# Side-chain swaps in a minibinder against a Bacillales pyridoxal phosphate-dependent enzyme

Target, a pyridoxal phosphate-dependent enzyme from Bacillales: MERYITRGIANYLPAMLQQQLWKLVAQRENEQFKELEEIDYFHIFQFNMHNSQLYIKHKQERPEYVKIHKANYSKAININKVYIIREDDVDLSYYVMLLPEEY

Starting binder: QTITVDSLEMARSAQRALRIVRQARRNGASPAEIRRLKRLLVRRMMRRFGPRGAVLQTLLDADDAAAQ

The predicted pose of the binder on its target:
């Protein structure tokens, strides 16, 4: 199963955060599979700094899902939102991590 | 394996090319035919997306290994 990142992600999102986002997607999709939920393949990640701690809000809209995580990264970043989209093509599923302006 | 692309459309195009090669393989295309098809698809990707379209070759090579 192929994972793509855009140039914007490669240039501006630290690798540790990229790895964390991939893990959060995998964890969420595993939960959805185990619970036989309708699967929304569009993942929204919002980054917020609060008291020098970076937080990640992981959202899906259908069904509605929100979960907040402490980021595995301690420095300021210039990105406030990232998308991960899973697309199913005939025999294939693949993922694209991208910035909203690259959508 | 993580592949860097310039856009969502580039990712979609790479996946369409991968599907074309996989379909040809399922339809019994010879190794020579598959090699020719891959060259055409990589050249098309590079024409459309520039030199970075060559990342399709990396994707196709990884797919060959997984198919075995």
């Amino acid at each position: 199963m192929e994972r793509y990142i855009t140039r914007g992600i490669a240039n501006y999102l630290p690798a540790m955060l990229q790895q964390q986002l991939w893990k959060l997607v995998a964890q969420r999709e595993n939960e959805q599979f185990k619970e036989l939920e309708e699967i929304d393949y569009f993942h929204i990640f919002q980054f917020n700094m609060h008291n020098s701690q970076l937080y990640i809000k992981h959202k899906q809209e259908r069904p509605e899902y929100v979960k907040i995580h402490k980021a595995n990264y301690s420095k300021a970043i210039n990105i406030n939102k990232v998308y991960i989209i899973r697309e199913d093509d005939v025999d294939l599923s693949y993922y694209v991590m991208l910035l909203p302006e690259e959508y | 394996q993580t592949i860097t692309v310039d856009s969502l459309e580039m990712a979609r195009s790479a996946q369409r090319a991968l599907r074309i090669v996989r379909q040809a393989r399922r339809n019994g295309a010879s190794p020579a035919e598959i090699r020719r098809l891959k060259r055409l698809l990589v050249r098309r990707m590079m024409r459309r997306f520039g030199p970075r379209g060559a990342v399709l070759q990396t994707l196709l090579d990884a797919d060959d290994a997984a198919a075995q």

All structures and effects on binding described here were computed, not measured.

## The binder's helices

Swapping binder Leu59 to His was predicted to be harmful. From the third helix, leucine had rested against target Glu2. Histidine kept that contact and also touched and hydrogen-bonded to target Tyr4, so the contacts alone did not explain the setback.

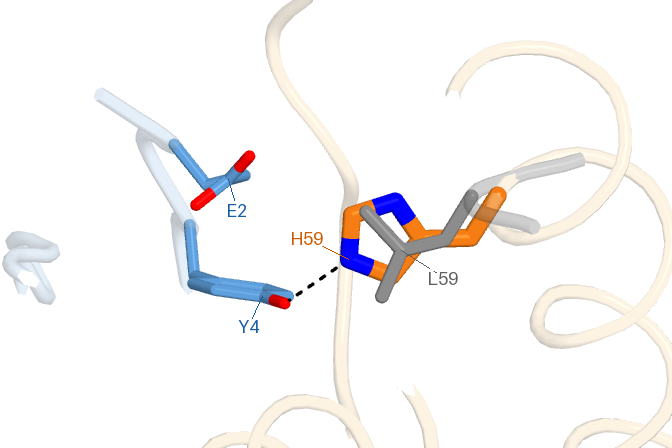
Leu59 to His beside target Glu2 and Tyr4, with the old side chain gray, the new one orange and target residues blue. Only one of the repeated predictions is pictured each time, with dashes for its possible hydrogen bonds; a bond that most other predictions lack is treated as absent in the text.

Met10 to Gln came out as harmless in the prediction, with no real gain, so the starting design remained the current lead. Neither side chain at this first-helix position made lasting contact with the target.

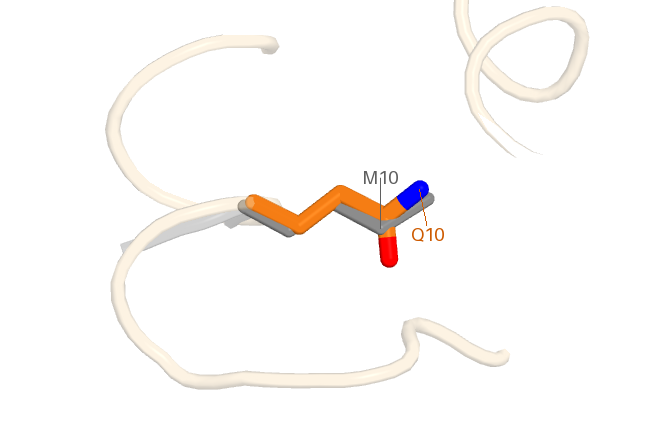
Met10 to Gln, with no target residue near enough to draw.

Ala11 to Trp was predicted to be very harmful. Alanine had sat against target Tyr4, and with tryptophan the binder could not be placed reliably. The large indole probably did not fit between the first helix and the target's sheet.

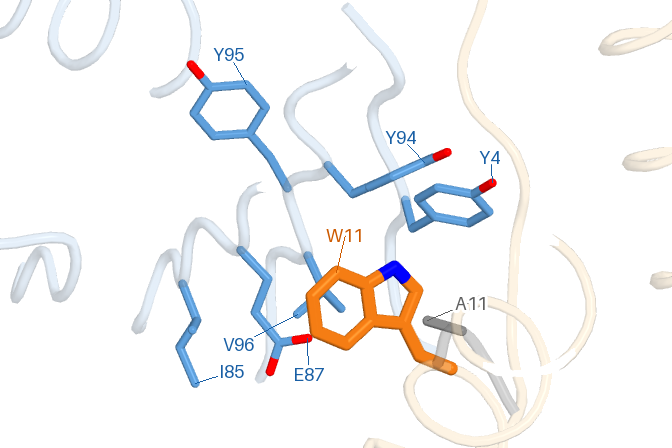
Ala11 to Trp among target residues including Tyr4, Tyr94 and Val96.

## The binder's strand and the surroundings of target Tyr4

A mutant combining Thr4 to Gly with Ser7 to Pro was computed to be very harmful. Thr4, in the binder's strand, had leaned on target Ile5 and Arg7, while Ser7, in the following loop, had no stable partner. No credible complex emerged. Glycine may have loosened the strand, or proline may have distorted the entry to the helix.

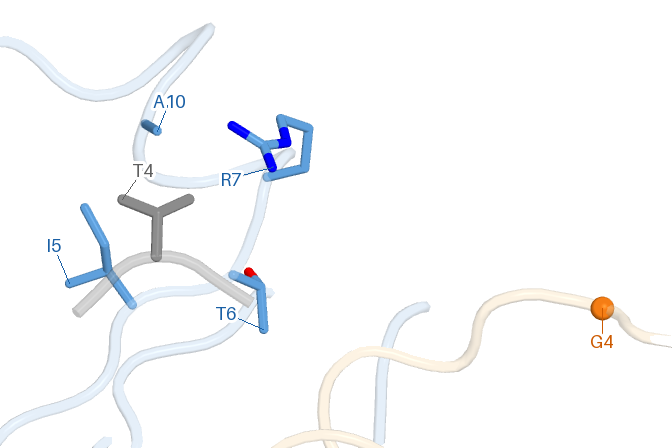
Thr4 to Gly, overlaid on the earlier pose, with target Ile5, Thr6, Arg7 and Ala10.

For Ile3 to Glu, the predicted effect was very harmful. Ile3 had paired with the target's strand through backbone hydrogen bonds to Arg3 and Ile5, and lay against target Tyr4. The mutant had no dependable binding mode, plausibly because a carboxylate is costly to bury beside an aromatic ring.

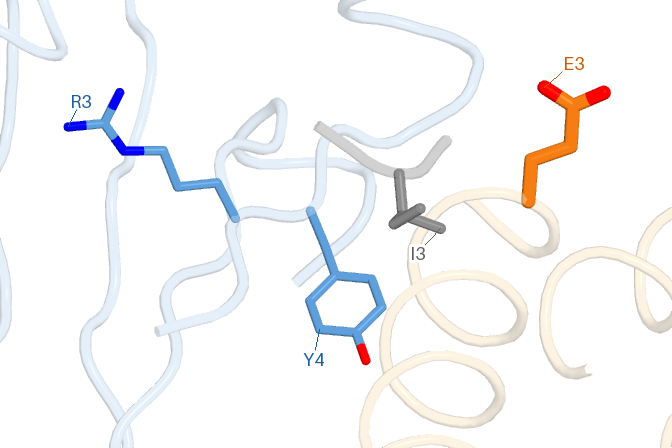
Ile3 to Glu, overlaid on the earlier pose, with target Arg3 and Tyr4.

Together, Gln1 to Gly and Gln15 to Met were predicted to be harmful. Binder position 1 only grazed the target either way. Gln15, in the first helix, had hydrogen-bonded to target Glu2 and Tyr4; methionine touched both, plus target Leu92 and Tyr94, but made neither bond. Binder Arg22 also lost its salt bridge to target Glu2. The missing polar contacts seemed the likelier cause, though neither swap was tested alone.

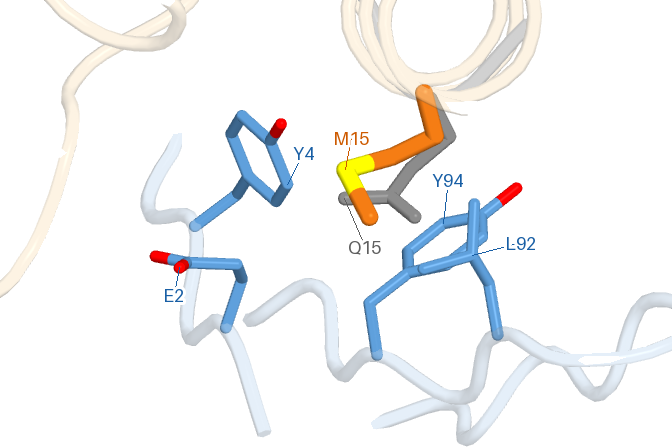
Gln15 to Met with target Glu2, Tyr4, Leu92 and Tyr94.

Ile3 to Phe was predicted to be helpful, and this mutant became the current lead. Phenylalanine preserved the backbone pairing and the contact with target Tyr4, while binder Gln15 stopped packing against that tyrosine but kept its hydrogen bond. With no new partner involved, a better fit between aromatic rings was one possible reason.

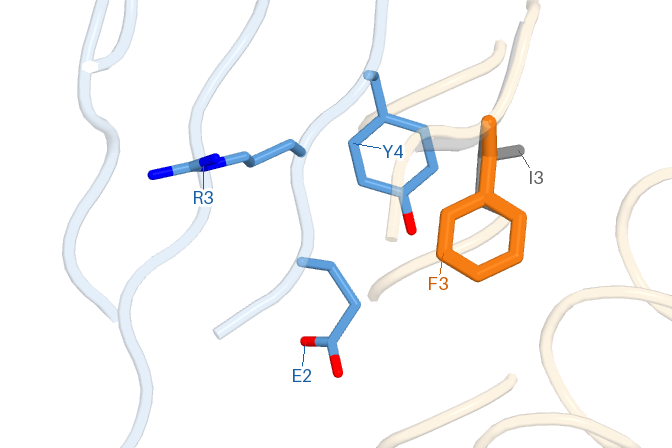
Ile3 to Phe beside target Glu2, Arg3 and Tyr4.

Changing Phe3 to Met was very harmful in the prediction, leaving no trustworthy arrangement of the two chains. Hydrophobicity alone was apparently insufficient next to target Tyr4, where flexible methionine may have supported the strand less well than phenylalanine or isoleucine.

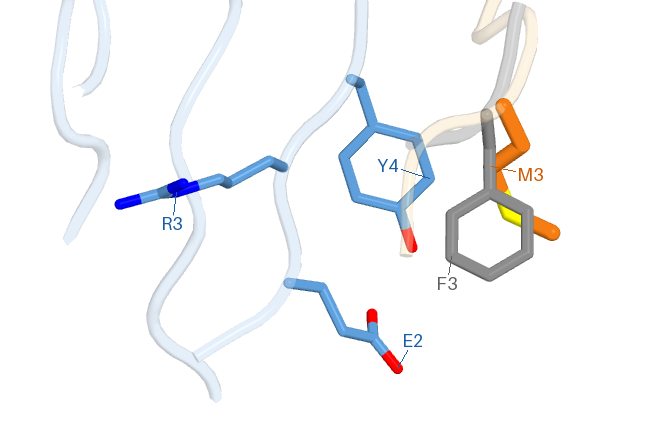
Phe3 to Met beside target Glu2, Arg3 and Tyr4.

## The helical face over target Glu2 and Tyr4

Ala14 to Glu with Leu59 to Phe was predicted to be very harmful. Glutamate still touched target Tyr4 from the first helix, and phenylalanine met target Glu2, which Leu59 only brushed in the current lead. Binder Leu18 lost its contact with Glu2. Either an acid near that target glutamate or crowding by the ring could have been responsible.

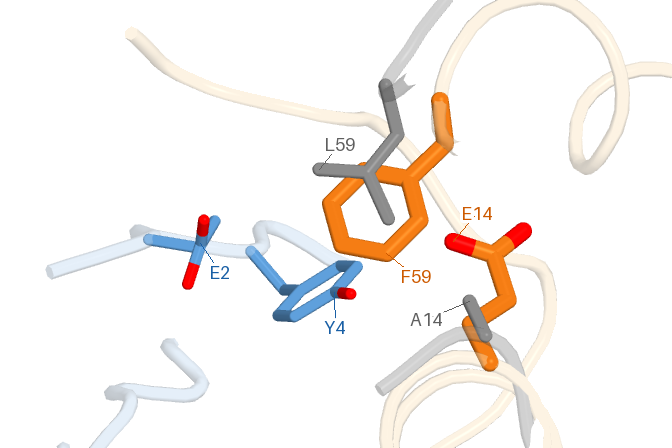
Ala14 to Glu and Leu59 to Phe with target Glu2 and Tyr4.

The mutant carrying Asp6 to Glu and Ala11 to Leu was computed to be very harmful. Binder position 6, in the loop after the strand, kept its salt bridge to target Arg7. Leucine reached beyond target Tyr4 to Tyr94 and Val96, but its neighbors paid: binder Leu8 left Val96, Ala14 left Tyr4, and Gln15 lost its hydrogen bond to target Glu2. The extra bulk may have wedged the helix away.

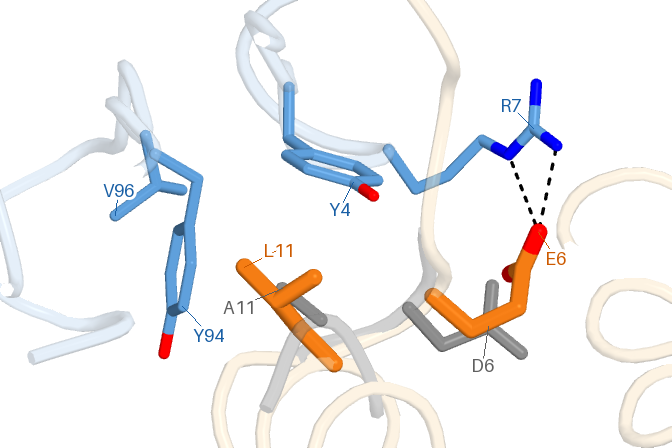
Asp6 to Glu and Ala11 to Leu with target Tyr4, Arg7, Tyr94 and Val96.

Trimming Leu18 to Ala had a harmful predicted effect. Alanine could not reach target Glu2 from the first helix as leucine had, and binder Gln15 lost its hydrogen bond to that residue. Leucine may have helped hold the glutamate in position.

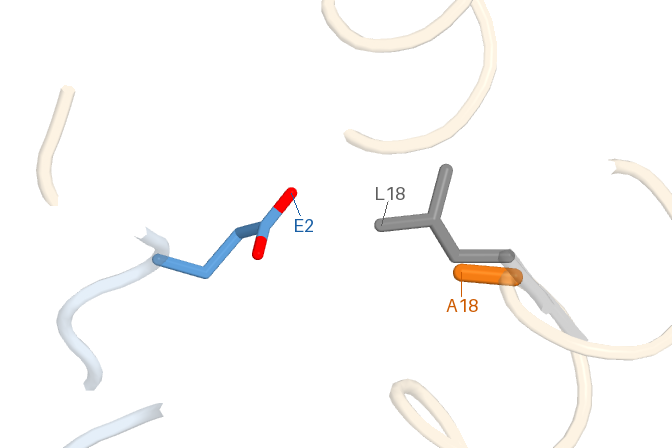
Leu18 to Ala beside target Glu2.

## The strand pairing and the helices alongside it

On its own, Asp6 to Glu was predicted to be harmless, but it brought no clear benefit and was not kept. The salt bridge to target Arg7 survived, with some added packing. This pointed to Leu11 as the trouble in the earlier double mutant.

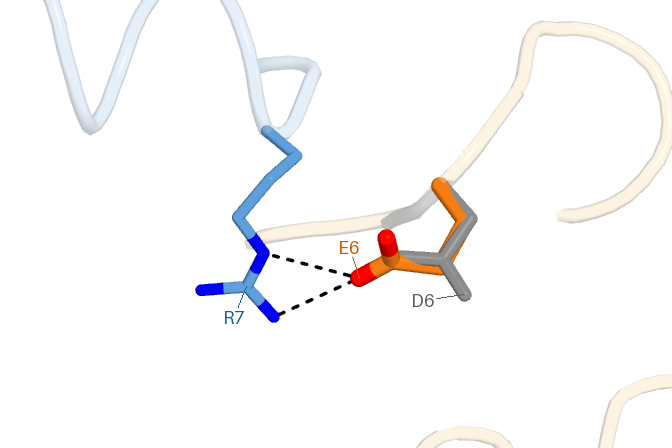
Asp6 to Glu beside target Arg7.

Val5 to Tyr was very harmful by prediction. Valine had nestled against target Tyr4 while its backbone hydrogen-bonded to target Ile5 and Arg7. The mutant gave no convincing complex, suggesting that the paired strands had no room for a ring here.

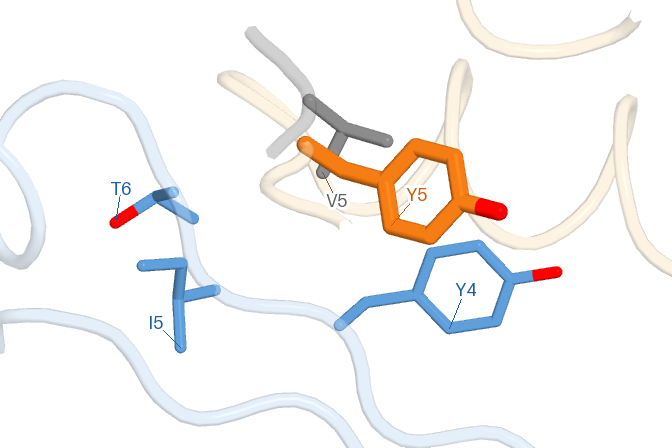
Val5 to Tyr, overlaid on the earlier pose, with target Tyr4, Ile5 and Thr6.

Pairing Gln15 to Lys with Leu59 to Tyr was predicted to be very harmful, and the binder's placement became uncertain. Lysine, which cannot accept hydrogen bonds, may have failed to replace glutamine at target Glu2 and Tyr4. Tyrosine may also have crowded those residues, which Leu59 had only skimmed. The two effects could not be separated.

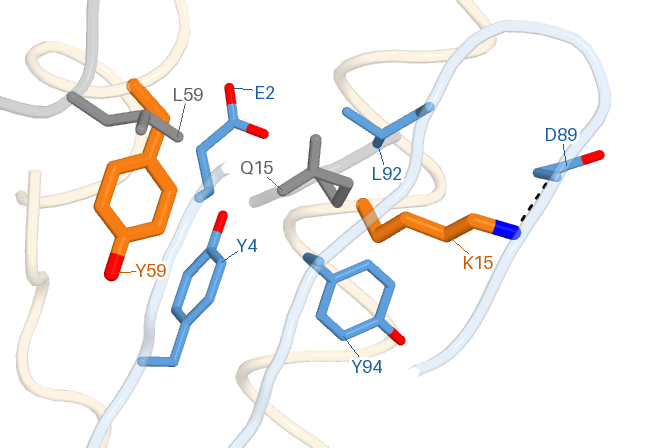
Gln15 to Lys and Leu59 to Tyr with target Glu2, Tyr4, Asp89, Leu92 and Tyr94.

Phe3 to Ile plus Gln15 to Met was computed to be very harmful. Isoleucine kept the strand pairing but undid an earlier gain. Methionine again exchanged the hydrogen bonds for packing, here against target Tyr4, Leu92 and Tyr94, and binder Leu18 and Arg22 both let go of target Glu2. Both swaps probably contributed.

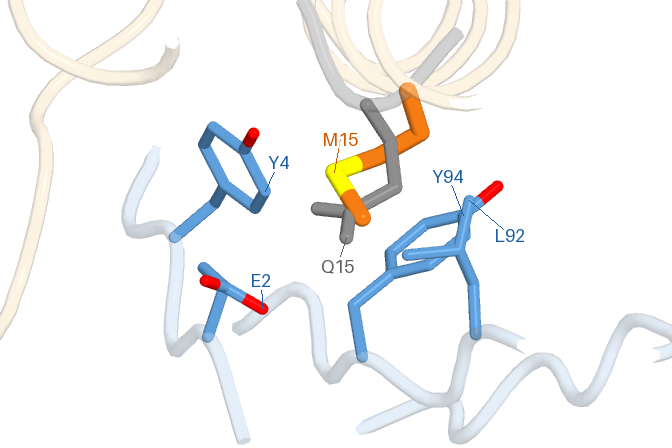
Gln15 to Met among target Glu2, Tyr4, Leu92 and Tyr94.

Thr2 to Val together with Thr4 to Val was predicted to be helpful, and both joined Phe3 in the current lead. Binder position 2, just before the strand, added target Arg3 to its contact with Ile5. Position 4, which by then touched only target Arg7, gained Ile5 and Ala10. Valine has a methyl where threonine has a hydroxyl, which likely suited this nonpolar patch, although neither swap could be credited alone.

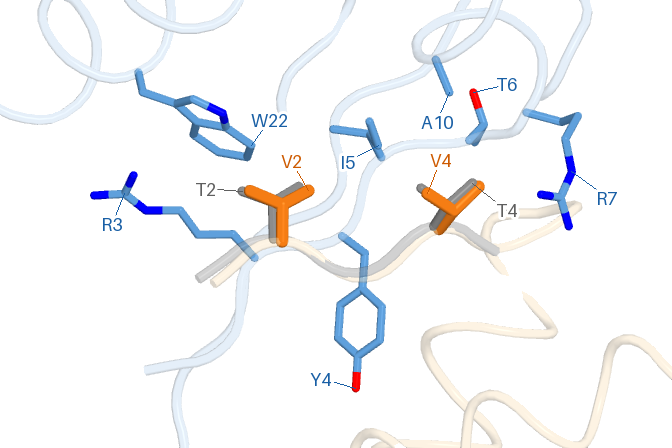
Thr2 to Val and Thr4 to Val with target residues including Arg3, Ile5, Arg7 and Ala10.

For Val5 to Leu with Arg12 to Tyr, the predicted result was very harmful. Leucine retained the backbone bonds and the contact with target Tyr4, but lost one that valine had been making with target Thr6. In the first helix, tyrosine traded a salt bridge to target Glu87 for contact with Leu92, and binder Arg19 lost its bridge to target Asp89. Poorer charge pairing, a poorer strand fit or both could explain it.

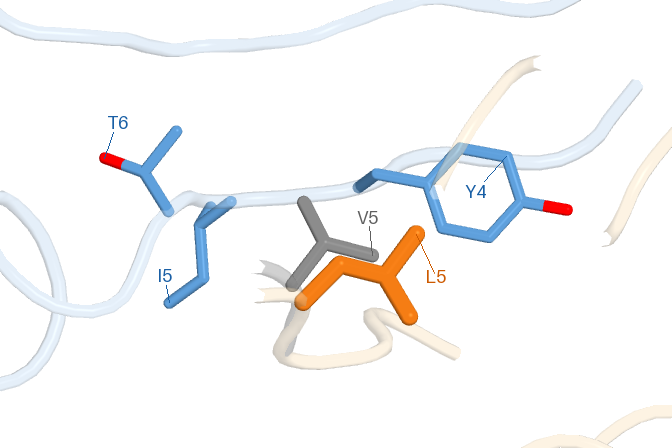
Val5 to Leu with target Tyr4, Ile5 and Thr6.

Leu59 to Val was predicted to be helpful and was kept. The contact moved from target Glu2 to Tyr4. Histidine had also reached Tyr4 without benefit, so valine's compact, nonpolar shape probably mattered more than the contact itself.

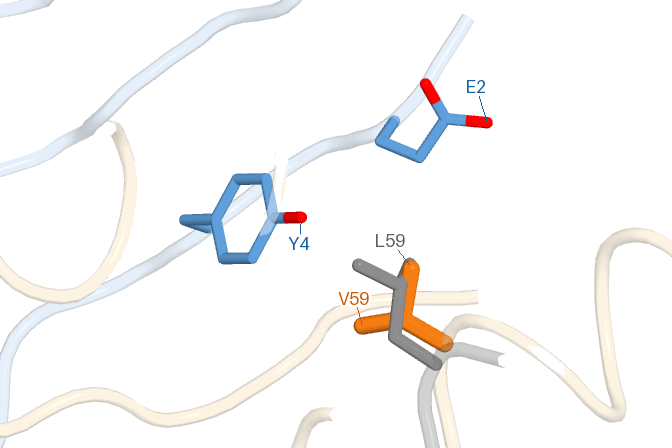
Leu59 to Val beside target Glu2 and Tyr4.

## The whole interface

The best design carried Thr2 to Val, Ile3 to Phe, Thr4 to Val and Leu59 to Val, and was predicted to be far better than the start.

Its sequence: QVFVVDSLEMARSAQRALRIVRQARRNGASPAEIRRLKRLLVRRMMRRFGPRGAVLQTVLDADDAAAQ

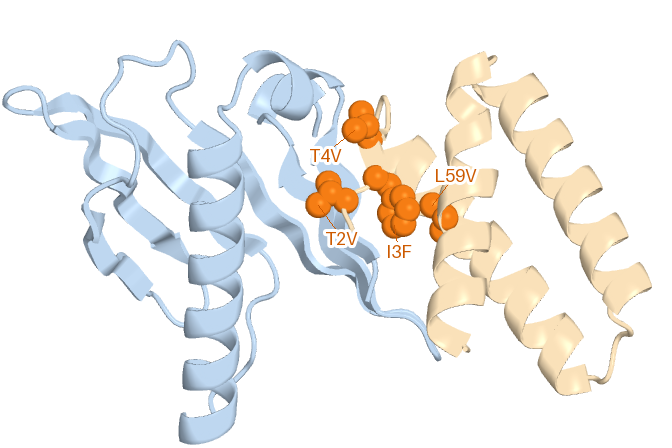
The final complex, with the target pale blue, the binder pale orange and the side chains that differ from the start as orange spheres.

The predictions favored a binder strand paired, through the backbone of positions 3 and 5, with target Arg3, Ile5 and Arg7. They preferred phenylalanine at 3, valines at 2 and 4 as a pair, and the original valine at 5. Around target Tyr4, they favored small nonpolar residues: alanine at binder 11, valine at 59 and, less certainly, alanine at 14.

The favored designs also kept binder Gln15 hydrogen-bonded to target Glu2 and Tyr4, Leu18 against target Glu2, and Leu8 against target Val96 and Tyr103. Binder Arg12, Arg19, Arg22 and Arg26 paired with target Glu87, Asp89, Glu2 and Asp91 respectively, though none was tested alone. Either acid at binder position 6 suited target Arg7.

In the binder, the predictions argued against bulk at 5 or 11, glutamate or methionine at 3, histidine at 59 and a shortened side chain at 18. Replacing Arg12 or Gln15, adding an acid at 14 or placing a larger ring at 59 also looked unfavorable, but only on the evidence of double mutants.